Biochemist: The target is the RNA polymerase-associated protein CTR9 from Euphyllophyta, possibly just one domain of it, and the binder is a 67-residue minibinder.

The target sequence is: MASVYIPVQNSEEEVRVNLDQLPRDASDILDILKAEQAPLDLWLIIAREYFKQGKVDQFRQILEEGSSPEIDEYYADIRYERIAILNALGAYYSYLGKIETKQREKEEHFILATQYYNKASRIDMHEPSTWVGKGQLLLAKGEVEQASSAFKIVLEGDRDNVPALLGQVVLAPCN

The starting design is: RDIVRDFPFLTEREARELFREFLRELRRGPSSGEEIERLRDMYFVIQTFALLVYSERETREIYREFQ

The two are predicted to dock like this:
């Protein structure tokens, strides 16, 4: 059984969260994460565990709260985990847009995905994982040539980036 | 069946198996537009899974294992 430990503010004590017994309502975990001002990597670990268990709404709720203006301001000095949260939300809404059949909802999902990736780029304009994500969004939209261009941007800064290399190979034969 | 719609139900093991299948089909080379579309769907699912579920470090470790 895997567990994470949330440090209690102003104490040497910790709250144990058993990842095999996560609460059905994500608000219960969010209350603890917010009250103890837990490190953002714990927000990510817990959200990813909900996702692995098929609890996609709980995954979304935790990450959207972690990217909210209030929470984002509190963690303003943290770059990596904030970018990871935003990129994950970008990928999530890219996926929802890809599978959505109703045109209006499809566009709304793509708009949200774009907004999340752009927020990540405002933290670090050169982050390779964000550009990989933007390539994913373009692929979800069916914009194959633009997706290939986004992967080229990744390779300019990270020559051995495997996701971008594979993207180039899969998308290159646009014949 | 539809690997894109089934994405949220993939386990980590199934995602790794999908990645191995993707690499085998990529090395074999697609011979039709349908095979190209399938490769692009497999790529999309694998990359979405990595972006949602794994840290950047875990993602690098996975790609190292299969290269």
């Amino acid at each position: 059984m895997a567990s994470v430990y949330i440090p209690v503010q102003n104490s040497e004590e910790e709250v144990r969260v058993n990842l095999d017994q996560l609460p059905r309502d994500a608000s219960d975990i969010l209350d603890i994460l917010k009250a103890e001002q837990a490190p953002l990597d714990l927000w990510l670990i817990i959200a990813r565990e909900y996702f692995k268990q098929g609890k996609v709404d709980q995954f979304r709720q935790i990450l959207e709260e972690g990217s909210s203006p209030e929470i984002d301001e509190y963690y303003a000095d943290i770059r990596y985990e904030r970018i990871a949260i935003l990129n994950a939300l970008g990928a999530y809404y890219s996926y929802l847009g890809k599978i959505e059949t109703k045109q209006r909802e499809k566009e709304e999902h793509f708009i949200l995905a774009t907004q999340y990736y752009n927020k990540a780029s405002r933290i670090d304009m050169h982050e390779p994982s964000t550009w990989v994500g933007k390539g994913q969004l373009l692929l979800a939209k069916g914009e194959v040539e633009q997706a290939s261009s986004a992967f080229k941007i990744v390779l300019e800064g990270d020559r051995d980036n495997v996701p971008a290399l594979l993207g180039q190979v899969v998308l290159a034969p646009c014949n | 069946r539809d690997i894109v719609r089934d994405f949220p139900f993939l386990t980590e093991r199934e995602a790794r198996e999908l990645f191995r299948e993707f690499l085998r089909e990529l090395r074999r080379g697609p011979s039709s537009g349908e095979e190209i579309e399938r490769l692009r769907d497999m790529y999309f699912v694998i990359q979405t899974f990595a972006l949602l579920v794994y840290s950047e470090r875990e993602t690098r470790e996975i790609y190292r294992e299969f290269q």

How does it sit on the target?

Structural biologist: All the structures and binding effects here are computed, and none is measured. The binder has four helices, with helix 3 at the center of the interface. Its Y43 lies against target L139, F151, L166, G167 and V170, its F44 against target Y95, K98, Q136 and A140, and its L52 against target F51, F59, A88, A91 and Y92. Binder helix 1 gathers around target Y95, while helix 2 covers target L166, V169 and V170.

Biochemist: With the start as the running best, what does L23K+Y43K do?

Structural biologist: Predicted binding is reduced. In helix 2, binder L23 only grazes target L166, and K23 has no lasting contact. Binder K43 keeps target L166 and hydrogen bonds to the V169 backbone, but gives up the tyrosine's other packing and its bond to the backbone of target P163. The binder also shifts position. The lost packing or the shift may contribute, but the effects of the two lysines cannot be separated.

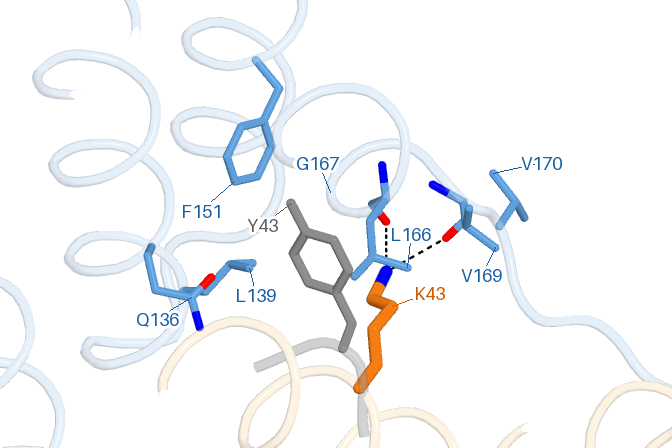
Y43K, with the old side chain gray, the new one orange, and target residues including L139, L166 and V169 blue. These views use one predicted model apiece and draw its polar contacts as dashes; the text follows the consensus of the predictions, so the two can differ.

Biochemist: And L39Q+Y54N?

Structural biologist: It scores about level with the start. Binder position 39, in helix 3, only brushes target V170 with either residue. In the loop after that helix, N54 keeps the hydrogen bond to target R48, presumably because it comes from the binder's backbone and needs no ring.

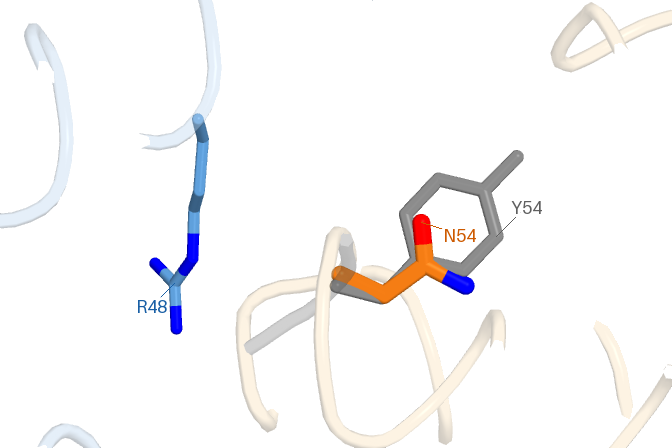
Y54N beside target R48.

Biochemist: What about E12L, in helix 2?

Structural biologist: Predicted binding is essentially unchanged. Binder E12 forms a salt bridge with target K52, whereas leucine finds no steady partner. That suggests the bridge adds little, as is common for charge pairs that water can reach.

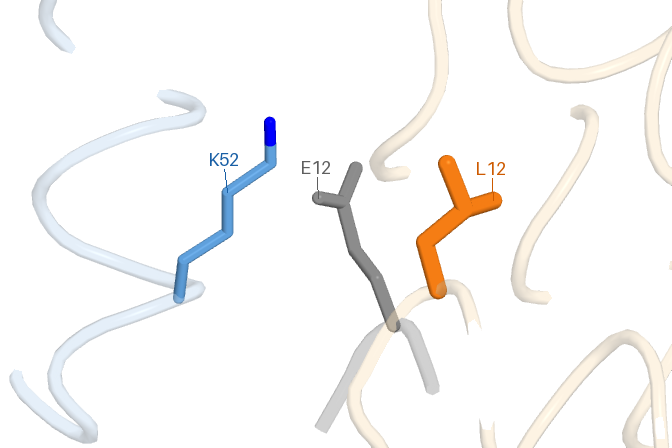
E12L with target K52.

Biochemist: How does E56A fare?

Structural biologist: There is no clear predicted gain or loss. In helix 4, alanine keeps the backbone hydrogen bond to target Y80. It loses the packing on that ring but also removes a negative charge near target E127, so the effects may cancel, or both may be small.

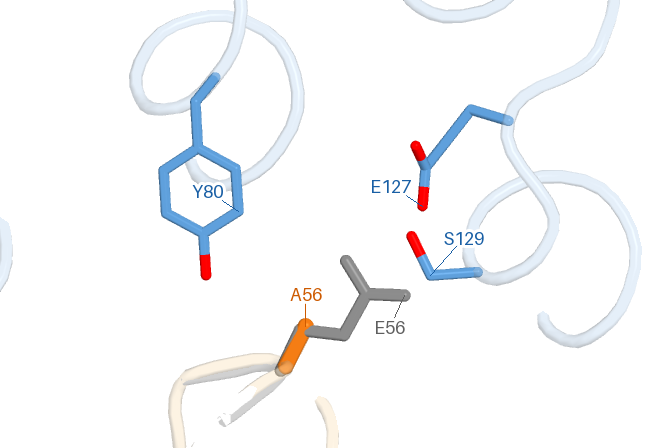
E56A near target Y80, E127 and S129.

Biochemist: What happens with Y43R?

Structural biologist: It scores about the same as the start. The ring's contacts give way to packing on target L166 and L171 and hydrogen bonds to the backbones of L166 and V169. Arginine's long chain and hydrogen-bonding tip may make up for the lost packing. Positive charge at this position therefore seems insufficient to explain the double lysine result.

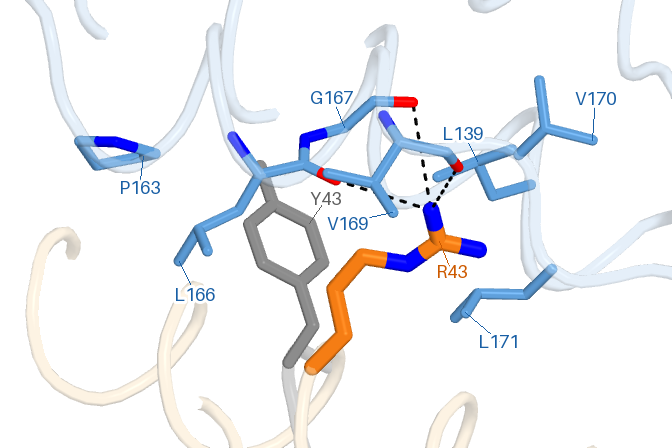
Y43R among target residues including L166, V169 and L171.

Biochemist: And Y43F+S55G?

Structural biologist: Predicted binding holds steady. Binder F43 covers the same largely nonpolar patch as tyrosine, without the hydroxyl that bonds to the backbone of target P163. At the start of helix 4, serine and glycine alike make only glancing contact with target R48 and Y80.

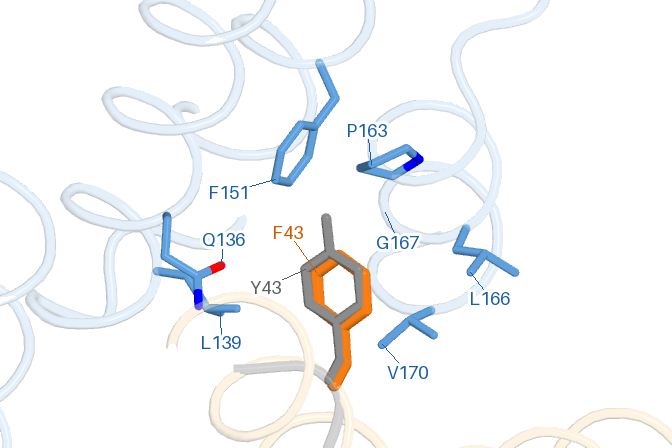
Y43F with target residues including L139, F151, P163 and L166.

Biochemist: What does F7V do in helix 1?

Structural biologist: The design roughly ties with the running best. The smaller valine still meets target Y95 but no longer reaches target F51. Elsewhere, binder T48 gains packing on target Y95 and binder D41 loses its salt bridge to target K98, among changes that may balance out.

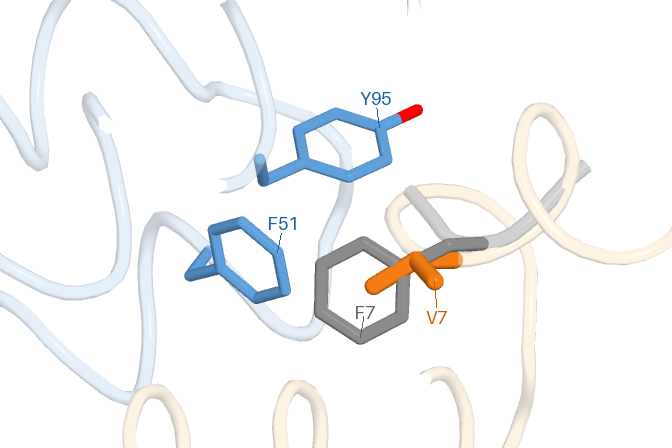
F7V beside target F51 and Y95.

Biochemist: What about Y43F alone?

Structural biologist: It is neither superior nor inferior by the score. The ring's packing stays and only the hydrogen bond to target P163 goes, so the hydroxyl appears dispensable.

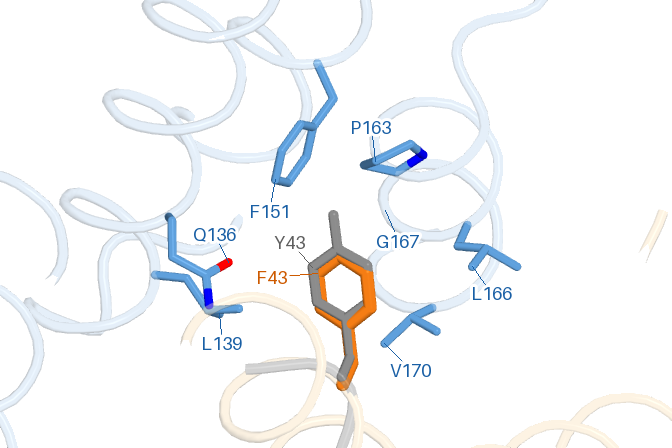
Y43F amid target residues including F151, P163, G167 and V170.

Biochemist: And P8K?

Structural biologist: Predicted binding is about unchanged, so the start remains the running best. In helix 1, proline rests on target Y95, whereas lysine hardly meets it, and binder R5 loses its backbone hydrogen bond to that tyrosine. Neither contact seems decisive here.

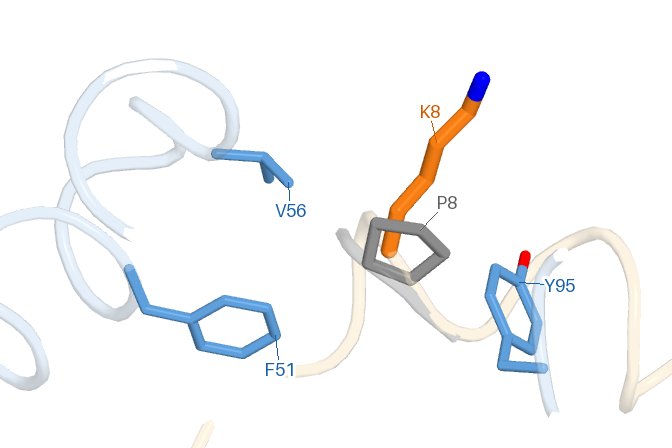
P8K near target F51, V56 and Y95.

Biochemist: How does F7L compare?

Structural biologist: It scores above the start and becomes the running best. Leucine packs against target F51 and Y95, as phenylalanine does. Binder Y43 gains contact with target Q136, while binder V4 loses its backbone hydrogen bond to target Y95 and binder L52 leaves target A88. Leucine may fit between the target's rings more comfortably than phenylalanine while reaching farther than valine, though the contacts alone do not establish why it helps.

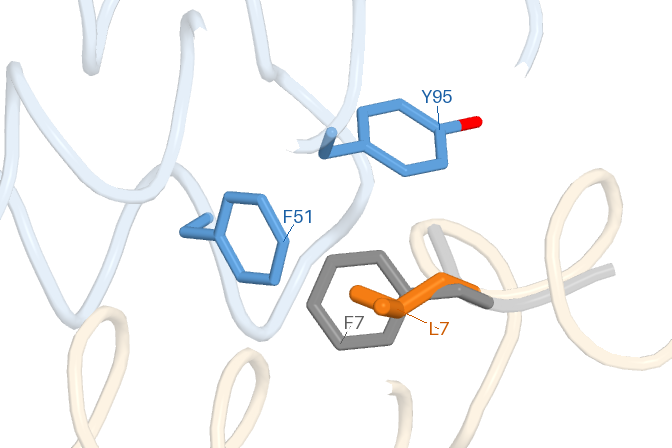
F7L with target F51 and Y95.

Biochemist: With F7L carried forward, what does Y54W do?

Structural biologist: It scores on a par with the running best. Tryptophan only skims target R48, and the loop's backbone hydrogen bond to that residue disappears. The larger ring seems to find nothing useful to cover.

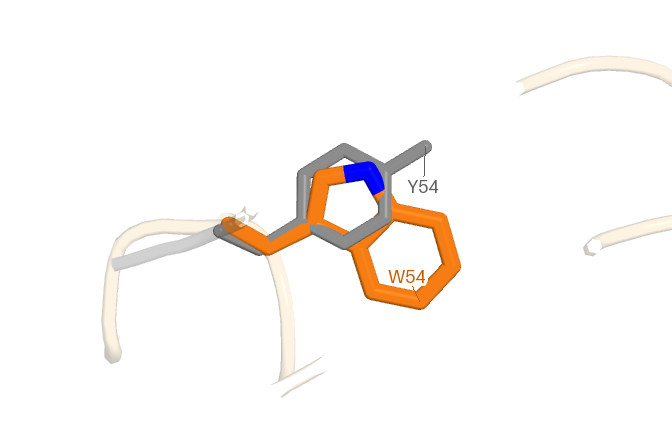
Y54W, with no target residue close enough to be drawn.

Biochemist: And L7F+L26K?

Structural biologist: That is a large predicted loss. Binder F7 still touches target F51 and Y95, but it undoes a favorable mutation. In helix 2, K26 lies against target V169 as leucine does, bringing a charged group toward a nonpolar side chain that cannot compensate for lost water. This plausibly adds to the cost of the reversion, although no design places L26K alone on the running best.

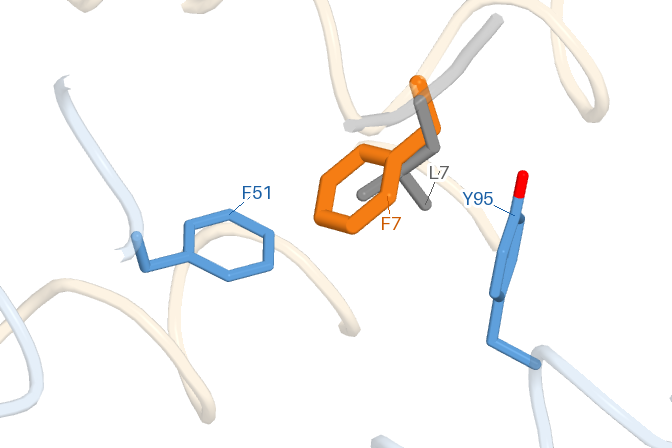
L7F beside target F51 and Y95.

Biochemist: What about V4F?

Structural biologist: It is expected to be a weaker binder than the running best. In helix 1, valine sits against target Y95 and K98. Phenylalanine packs on K98 and I99 instead and makes a backbone hydrogen bond to Y95, while neighboring binder R5 loses its hydrogen bonds to target Y95 and I99. The bulky, rigid ring may disturb how this end of the helix settles.

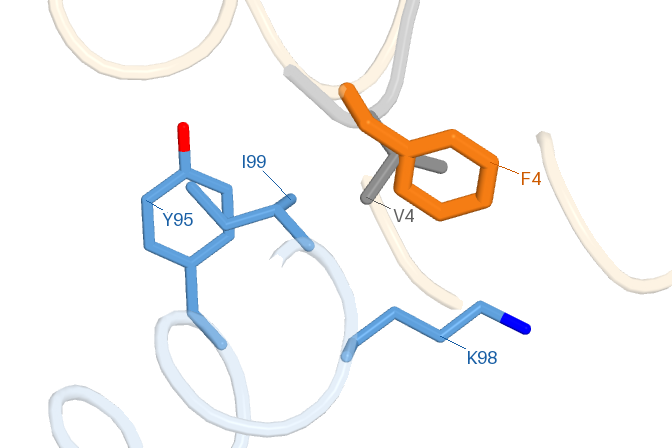
V4F with target Y95, K98 and I99.

Biochemist: And V4M?

Structural biologist: Predicted binding is about the same, and valine stays. Methionine packs on target K98 and makes a backbone hydrogen bond to target Y95. Binder R5 loses its own bond to Y95 but keeps the one to target I99, and binder D41 loses its salt bridge. A flexible chain may be easier to accommodate here than a ring.

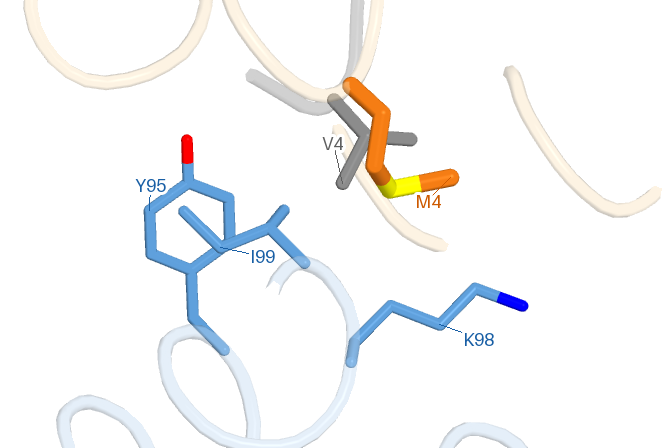
V4M near target Y95, K98 and I99.

Biochemist: What does L51V do in helix 3?

Structural biologist: Predicted binding is improved, making F7L+L51V the running best. Leucine contacts target A91, while valine contacts both A88 and A91. A shorter side chain may let the helix settle better against these small residues. Consistent with that, binder R5, R40 and F44 gain packing on target I99, L139 and S94, respectively, although binder F44 and Y54 lose backbone hydrogen bonds.

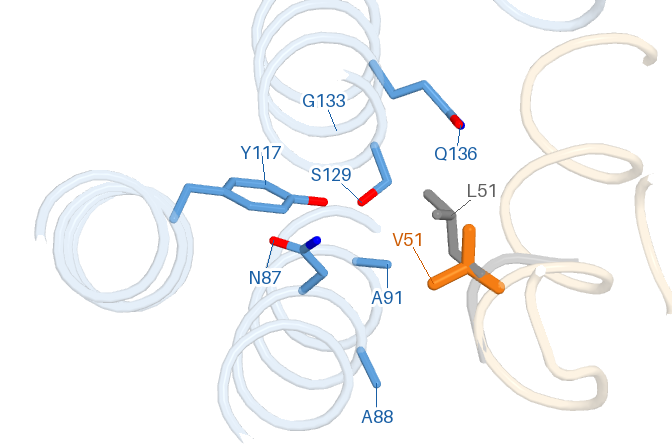
L51V among target residues including N87, A88 and A91.

Biochemist: On that background, how does Y43F+Y54G fare?

Structural biologist: It is superior by the score, and both mutations join the running best. Binder F43 replaces the hydrogen bond to target P163 with packing and keeps the rest of its patch. Binder G54, like the tyrosine before it, only grazes target R48. Binder F44 gains packing and a backbone hydrogen bond with target Q136, and binder E12 bridges to target K52. Glycine may ease the loop's turn, but it never appears alone, and Y43F is neutral on the start, so neither can take sole credit.

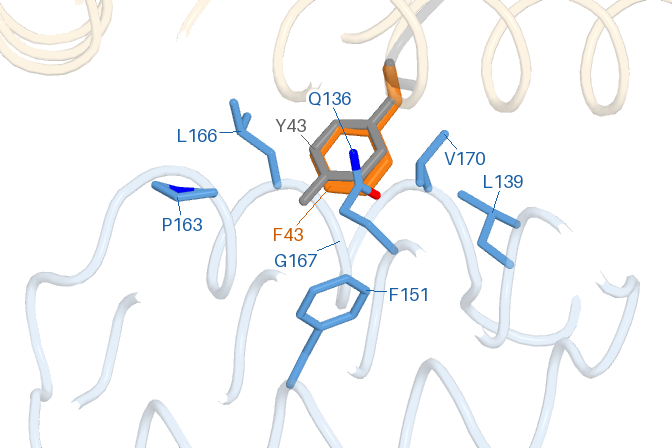
Y43F with target residues including Q136, L139, P163 and L166.

Biochemist: And R40Y?

Structural biologist: It scores about even with the running best and is not kept. In helix 3, tyrosine preserves arginine's packing on target V144, V170 and L171 and adds L139, but loses the hydrogen bond to the V170 backbone. The extra nonpolar contact may offset that loss.

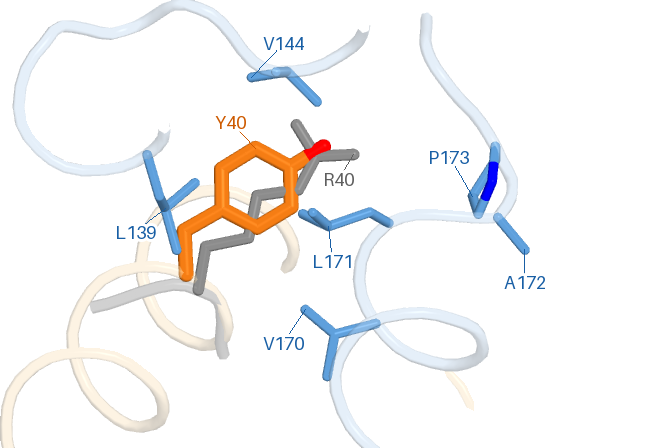
R40Y among target residues including L139, V144, V170 and L171.

Biochemist: Which design is best overall?

Structural biologist: The one carrying F7L+Y43F+L51V+Y54G. It scores far above the start, and its interface is predicted with confidence.

Its sequence is: RDIVRDLPFLTEREARELFREFLRELRRGPSSGEEIERLRDMFFVIQTFAVLVGSERETREIYREFQ

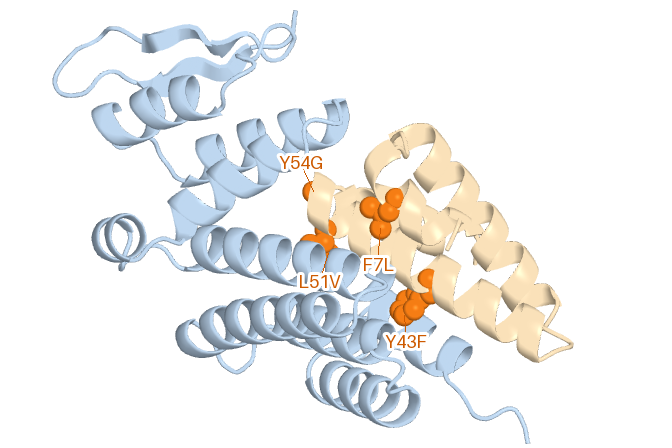
The whole final complex, with the target pale blue, the binder pale orange, and side chains that differ from the start as orange spheres.

Biochemist: So what does this target want from a binder?

Structural biologist: The predictions favor a mostly nonpolar face with carefully sized side chains. The clearest preferences are leucine at binder position 7, beside target Y95, and valine at 51, over target A91. Phenylalanine at 43 suits the patch around target L139, F151 and L166 and scores best together with glycine at 54, though tyrosine and arginine do as well on the starting design. Binder F44 and L52 also pack extensively, and F19, F22 and L26 cover target L166, V169 and V170, but their importance is inferred mainly from the modelled structure.

The predictions tolerate the substitutions at binder positions 8, 12, 39, 40, 55 and 56, and several hydrogen bonds and salt bridges appear expendable. They favor valine or methionine over phenylalanine at position 4. They also argue against paired lysines at 23 and 43 and, with less direct evidence, against lysine at 26 beside target V169.